Engineer: How does this antibody Fv sit on its target, a YkuS family protein from a Bacillota bacterium?

Target: MHQAKVAVDENLTPVRSLLEQVGYQVVPISELHSADCVVVTGGADNVMGMQTTHTKATIIATPGMTAEEVVALVEDRLR

Starting design: VH: QVQLQESGPGLVEPSGTLSLTCAVSGGSISTYSLWTWVRQTPGTGLEWIGEILSGGYREYNPSLKSRVTISVDKSKNQFSLKLSSVIAADTAAYYCARFDFSINALEYWGQGTLVTVSS VL: DIQMTQSPSSLSASVGDRVSITCRASQNIGNDLNWYQQKPGKAPKLLINAASTLQSGVPSRVSGSGSGTDFTLTISSLQSEDFATYYCQQTYIPPLTFGQGTKVEIK

In silico complex, binder last:
């Protein structure tokens, strides 16, 4: 059993703080390949949400999302 | 549908710099995907060169790291490869590709372009 | 670096044959293993991600299995369009290394 590792875009400070508070290991985006989940800022290609596969989840945080909504998606993927 | 196309000189002199551009159409270079260069020779097969995220993250193959730079030009919707101090062993087909986080794989590839390092 | 070793490097087979290609990682990579098909003059085409997940449009005769260090691509009944070179790739830790390839030839 290991603490789940979440790579988070550096500019998503509220998301990073809340993830740490709920017990995840938050790492910089440079560790994305070894992370269990990757959280990035949404862009022009944005579709909000989680993409579930047999590999790591990627969650796109769009400007309209709260940190709580983003963290809920991480928890759903990693539960 | 995202499409990728390589361009650049097909012939480079030894000790010169290999310089290629990948034009992205049907999607944005600012999309959170890893923009990737791969090369291929009959002797070495497929070799991952490196990747770049539009926001600044980049990673290079350690075997090439001292000679390689991958860059993004957001205004032109392109990314590029520079490989300095080339030798004959750098003769290869060069592919640009997009690594999609959702499937953890290189889903979209350019057609490839042959670069020859002449002696 | 994680070394990816494919076996065999080539094989000859007839339409209708069952073929298997193996890929071994030099360390545990979980399921972070992809399979690509490449035909002469073309870019590689993704067939399978995450060791066993078949890409859209890939025929069901193609399957992937394995986890950890040992992986297999199987074509249950070879068709004419399956004669190509096949590559595995690990995506666990950069450099995202490929196997050397397996060329599947007629006869």
């Amino acid at each position: 059993m290991h603490q789940a590792k979440v790579a988070v875009d550096e500019n998503l400070t509220p998301v990073r703080s809340l993830l740490e508070q709920v017990g995840y290991q938050v790492v910089p985006i440079s560790e994305l390949h070894s992370a269990d989940c990757v959280v990035v800022t949404g862009g022009a290609d944005n579709v909000m949400g989680m993409q579930t596969t047999h590999t790591k989840a990627t969650i796109i945080a769009t400007p309209g999302m709260t940190a709580e909504e983003v963290v809920a998606l991480v928890e759903d993927r990693l539960r | 549908q995202v499409q990728l196309q390589e361009s650049g000189p097909g012939l480079v002199e030894p000790s010169g710099t290999l310089s290629l551009t990948c034009a992205v159409s049907g999607g944005s270079i600012s999309t959170y995907s890893l923009w990737t260069w791969v090369r291929q020779t009959p002797g070495t097969g497929l070799e991952w060169i490196g990747e770049i995220l539009s926001g600044g993250y980049r990673e290079y193959n350690p075997s090439l790291k001292s000679r390689v730079t991958i860059s993004v030009d957001k205004s032109k919707n392109q990314f590029s490869l520079k490989l300095s101090s080339v030798i004959a062993a750098d003769t290869a087909a060069y592919y640009c590709a997009r690594f999609d986080f959702s499937i953890n794989a290189l889903e979209y590839w350019g057609q490839g372009t042959l670069v020859t390092v002449s002696s | 670096d994680i070394q990816m070793t494919q076996s065999p490097s080539s094989l000859s087979a007839s339409v209708g044959d069952r073929v298997s290609i193996t890929c071994r990682a030099s360390q545990n990579i979980g399921n972070d293993l992809n399979w690509y098909q490449q035909k002469p003059g073309k870019a590689p085409k993704l067939l399978i991600n995450a060791a066993s997940t078949l890409q859209s449009g890939v025929p069901s005769r193609v399957s992937g299995s394995g986890s950890g260090t040992d992986f297999t691509l199987t074509i249950s009944s070879l068709q004419s369009e399956d004669f190509a070179t096949y590559y595995c790739q690990q995506t666990y830790i950069p450099p995202l290394t490929f196997g050397q390839g397996t060329k599947v030839e007629i006869k």

Analyst: Nothing here is measured in a lab: every structure and outcome is a computed prediction. Numbering is sequential along each chain. Antibody residues are marked HC (heavy chain) or LC (light chain), and unmarked residues are the target's.

The Fv gathers around a target helix. HC E51 hydrogen-bonds to H33, while HC F99, LC P94 and LC L96 pack against it. HC L34, HC Y57 and HC F101 cover neighbouring L32, and HC N104 rests on T55 in a loop.

Engineer: The first trial is HC F99L, in CDR-H3, where the phenylalanine lies against H33. Does predicted binding go down?

Analyst: No, it goes up, and this design becomes the incumbent. Leucine still touches H33, while HC N104 gains hydrogen bonds to that residue's side chain and backbone, and HC F101 reaches C37. The smaller side chain may let the loop settle closer.

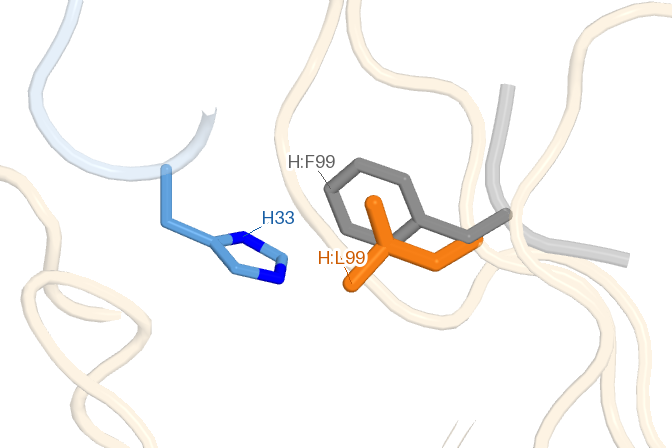
HC F99L beside target H33, with the old side chain gray, the new one orange and the target blue. Each close-up shows one of several predicted models, with close polar atoms joined by dashes; a bond that most other predictions lack is treated as absent in the text.

Engineer: HC N104, also in CDR-H3, now makes those hydrogen bonds and touches K56. What is the predicted outcome of HC N104F?

Analyst: A reduction. Phenylalanine lies against L32 and K56, and the pose shifts. The LC gains hydrogen bonds to T55 and H33, but HC positions 99 and 104 both leave H33. The ring probably adds too little packing to repay that loss.

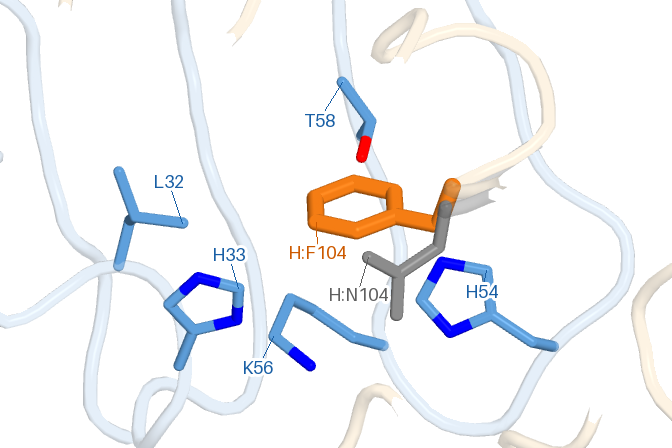
HC N104F near target L32, H33 and K56, with the old binder laid onto the new pose.

Engineer: Does HC N104D, replacing the same amide with an acid, show higher predicted affinity than the incumbent?

Analyst: No, lower. Aspartate forms a salt bridge with K56 and keeps a hydrogen bond to H33, though not to its backbone. HC F101 also loses C37, K56 and A57. Burying a charge here may cost more than the salt bridge returns.

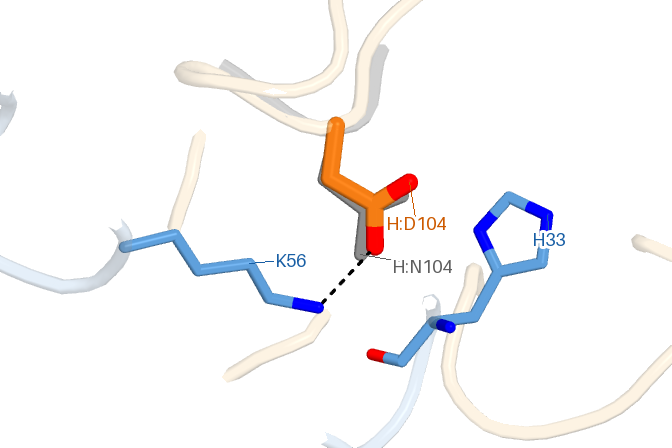
HC N104D with target H33 and K56.

Engineer: HC E51, in CDR-H2, packs against H33 and hydrogen-bonds to it. Does HC E51L weaken modelled binding?

Analyst: Yes, sharply. The complex has no reliable pose, so there are no new contacts to describe. Leucine cannot hydrogen-bond through its side chain, which suggests that the histidine needs a polar partner here.

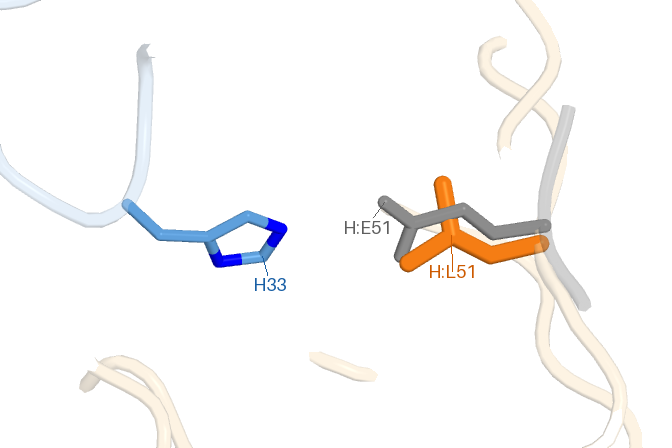
HC E51L with target H33.

Engineer: In the incumbent, HC Y32 of CDR-H1 lies on V40 and I60 and hydrogen-bonds to the T41 backbone. What is predicted for HC Y32I?

Analyst: An improvement, so the replacement joins HC F99L in the incumbent. Isoleucine packs against V40 and N46, and its backbone hydrogen-bonds to Q51. HC S30 gains hydrogen bonds to D45 and N46, and HC S102 meets T52. A compact hydrophobic group may suit the V40 strand while letting its neighbours approach.

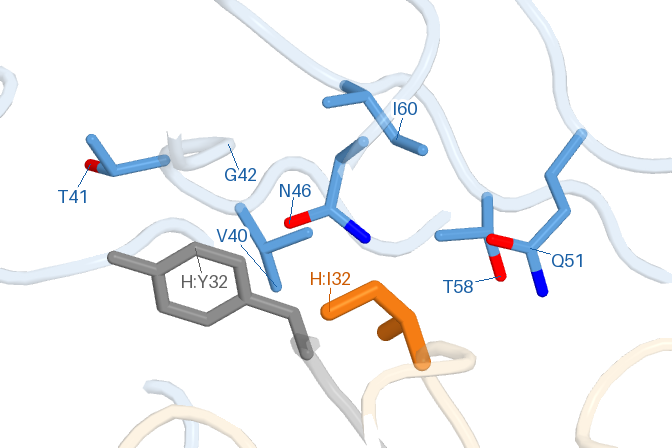
HC Y32I among target V40, T41, N46, Q51 and I60.

Engineer: HC N104 still hydrogen-bonds to H33 and touches K56. Does HC N104H raise expected affinity?

Analyst: No, it is comparable, and asparagine stays. Histidine keeps a hydrogen bond to H33 and packs against it and K56. HC I32 gains I60, but the bonds to D45 and Q51 go, as does HC L99's contact with H33. Gains and losses may roughly cancel.

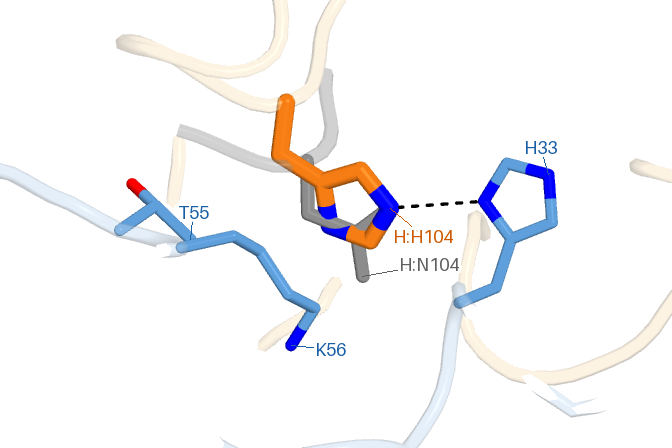
HC N104H with target H33, T55 and K56.

Engineer: HC F101, in CDR-H3, spreads over L32, C37, V38, K56 and A57. Does predicted binding fall with HC F101P?

Analyst: No, it stays level, and the incumbent stands. Proline only grazes L32, K56 and T58. New hydrogen bonds to T55, from the HC S102 backbone and LC N49, may offset the lost packing.

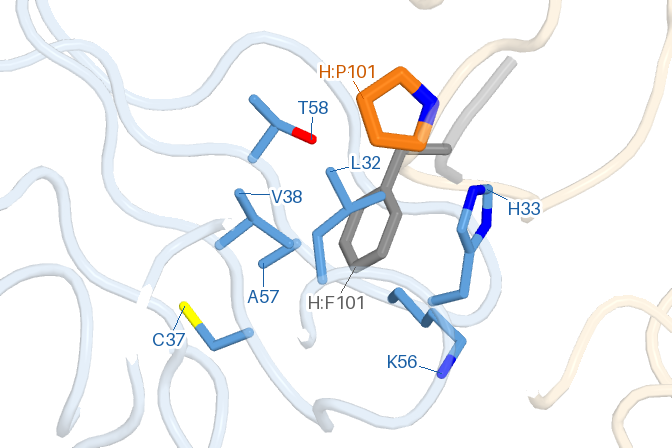
HC F101P near target L32, C37, V38, K56 and T58.

Engineer: LC T91, in CDR-L3, just brushes H33. What is the computed outcome of LC T91L?

Analyst: A reduction. Leucine makes no more of H33 than threonine does. HC L53 gains V40, but the bonds to D45 and Q51 disappear and HC L99 leaves H33. The extra bulk may disturb the HC indirectly, though local contacts offer no explanation.

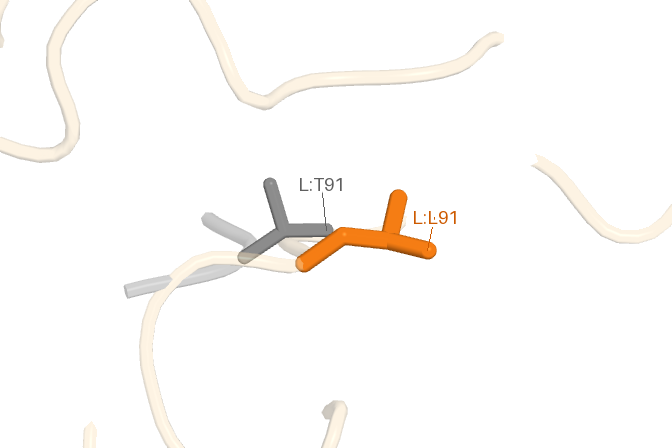
LC T91L, with no target residue close enough to draw.

Engineer: LC D32, in CDR-L1, forms a salt bridge with K56. Is LC D32Y predicted to bind better than the incumbent?

Analyst: No, worse. Tyrosine packs against S34 and hydrogen-bonds to its backbone, but the salt bridge is gone and HC N104 loses K56 too. That lysine seems to favor an acidic partner at this position.

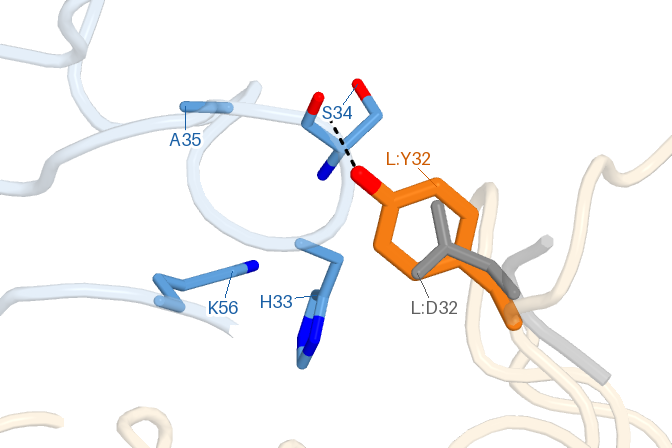
LC D32Y with target S34 and K56.

Engineer: Back at HC N104, with its hydrogen bonds to H33 and contact with K56, does HC N104W lower predicted binding?

Analyst: No, it raises it, and joins the incumbent. The pose shifts, and tryptophan packs across L32, H33, V38 and K56. The LC T91 backbone hydrogen-bonds to H33 and HC I32 gains I60, while the bonds to D45 and Q51 and HC L99's contact with H33 are lost.

Unlike phenylalanine, the larger ring reaches H33 and V38, which may repay the asparagine's hydrogen bonds. The comparison is imperfect, because the phenylalanine trial lacks HC Y32I.

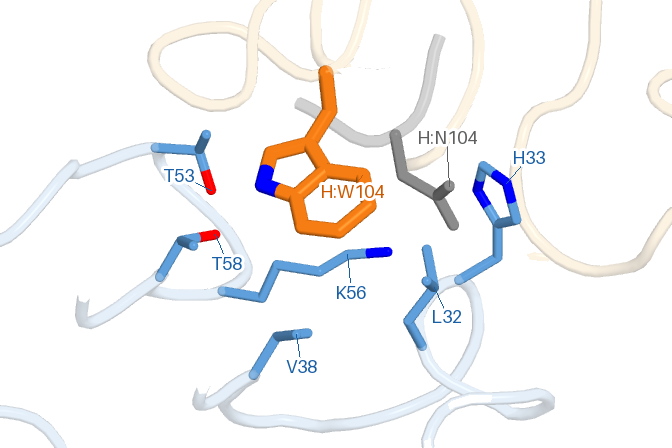
HC N104W among target L32, H33, V38 and K56.

Engineer: HC Y57, in CDR-H2, covers I29, S30 and L32. What is the modelled outcome of HC Y57I?

Analyst: A reduction. Isoleucine keeps I29 and S30 but loses L32. The tyrosine ring probably supplies the reach to span both the target loop and the adjoining helix.

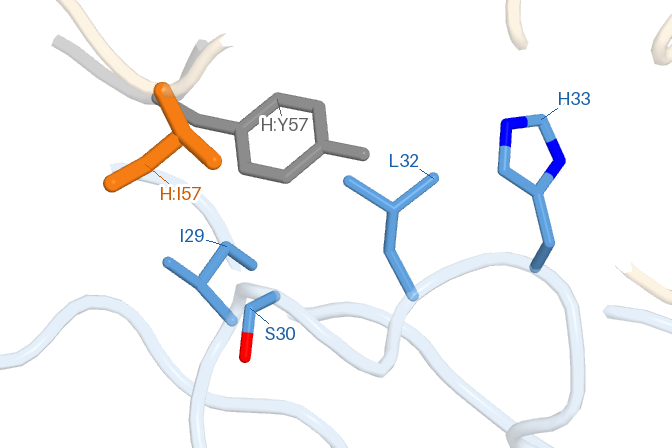
HC Y57I with target I29, S30 and L32.

Engineer: HC S102, in CDR-H3, lightly touches Q51, T52 and T53. Does HC S102D enhance predicted affinity?

Analyst: No, it is comparable, so serine stays. The new hydrogen bond to T52 comes from the aspartate's backbone, so the acidic side chain apparently contributes little.

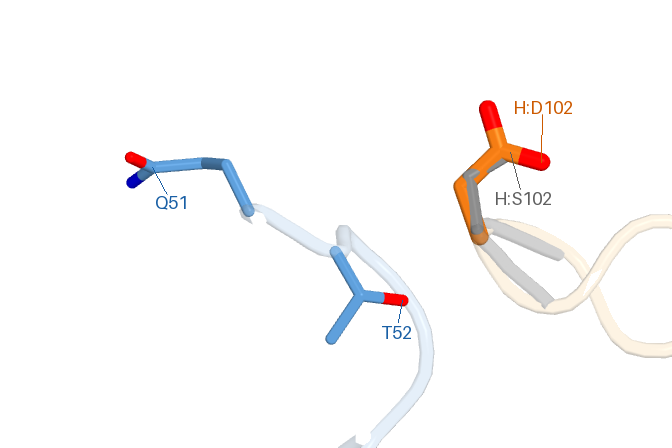
HC S102D with target Q51 and T52.

Engineer: LC Y92, in CDR-L3, packs against S34, and their backbones share a hydrogen bond. Does expected binding drop with LC Y92L?

Analyst: No, it holds steady, and the incumbent is unchanged. Leucine keeps the packing without the hydrogen bond, which suggests that neither the ring nor that bond is essential.

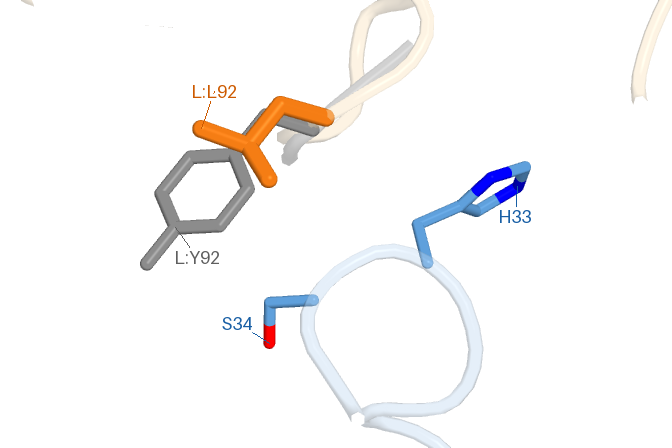
LC Y92L with target H33 and S34.

Engineer: HC G56, in CDR-H2, has no stable contact with the target. What is predicted for HC G56I?

Analyst: No meaningful shift, so glycine remains. Isoleucine reaches D9 and I29, but HC I32 loses V40 and N46. One patch of packing seems to be traded for another.

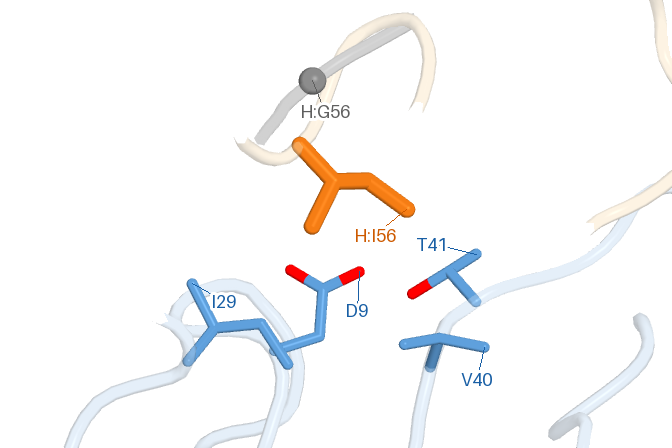
HC G56I near target D9, I29 and V40.

Engineer: HC S30, in CDR-H1, now only skims N46. Does HC S30R beat the incumbent in predicted affinity?

Analyst: No, they are about equal, and serine stays. Arginine finds no lasting partner on the target, so its length and charge probably go unused.

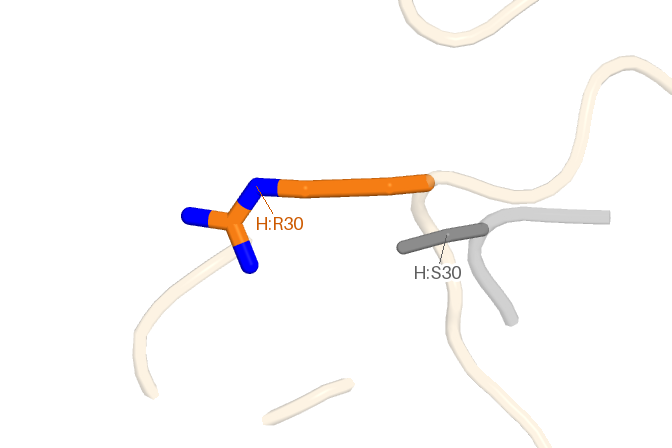
HC S30R, with no target residue near enough to draw.

Engineer: Which design is best overall?

Analyst: The one carrying HC Y32I, HC F99L and HC N104W. It is predicted to bind far better than the start, though confidence in its interface is only moderate.

Final design: VH: QVQLQESGPGLVEPSGTLSLTCAVSGGSISTISLWTWVRQTPGTGLEWIGEILSGGYREYNPSLKSRVTISVDKSKNQFSLKLSSVIAADTAAYYCARLDFSIWALEYWGQGTLVTVSS VL: DIQMTQSPSSLSASVGDRVSITCRASQNIGNDLNWYQQKPGKAPKLLINAASTLQSGVPSRVSGSGSGTDFTLTISSLQSEDFATYYCQQTYIPPLTFGQGTKVEIK

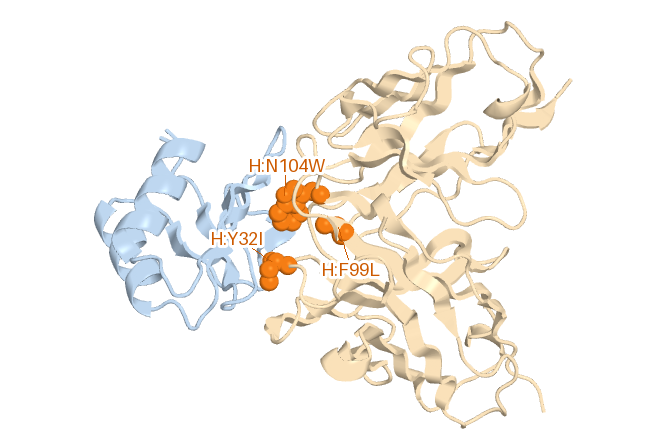
The whole final complex, with the target pale blue, the binder pale orange and the side chains that differ from the start as orange spheres.

Engineer: What does this target want from a binder?

Analyst: The predictions favor enclosing H33, with glutamate at HC 51 as its polar partner, a backbone hydrogen bond from LC T91, and packing from LC P94 and LC L96. They favor tryptophan at HC 104 to span L32, H33, V38 and K56, tyrosine at HC 57 to link I29 and L32, and aspartate at LC 32 to pair with K56. Smaller aliphatic side chains do better than the original aromatics at HC 32, against V40 and I60, and at HC 99, although that leucine ends up off H33.

Above all, the predictions argue against trading the HC 51 glutamate for a hydrophobic residue like leucine. They also disfavor phenylalanine or aspartate at HC 104, isoleucine at HC 57, tyrosine at LC 32 and leucine at LC 91. HC 30, 56, 101 and 102 and LC 92 tolerate the replacements tried but gain nothing from them, so a new contact helps only if it outweighs what it displaces.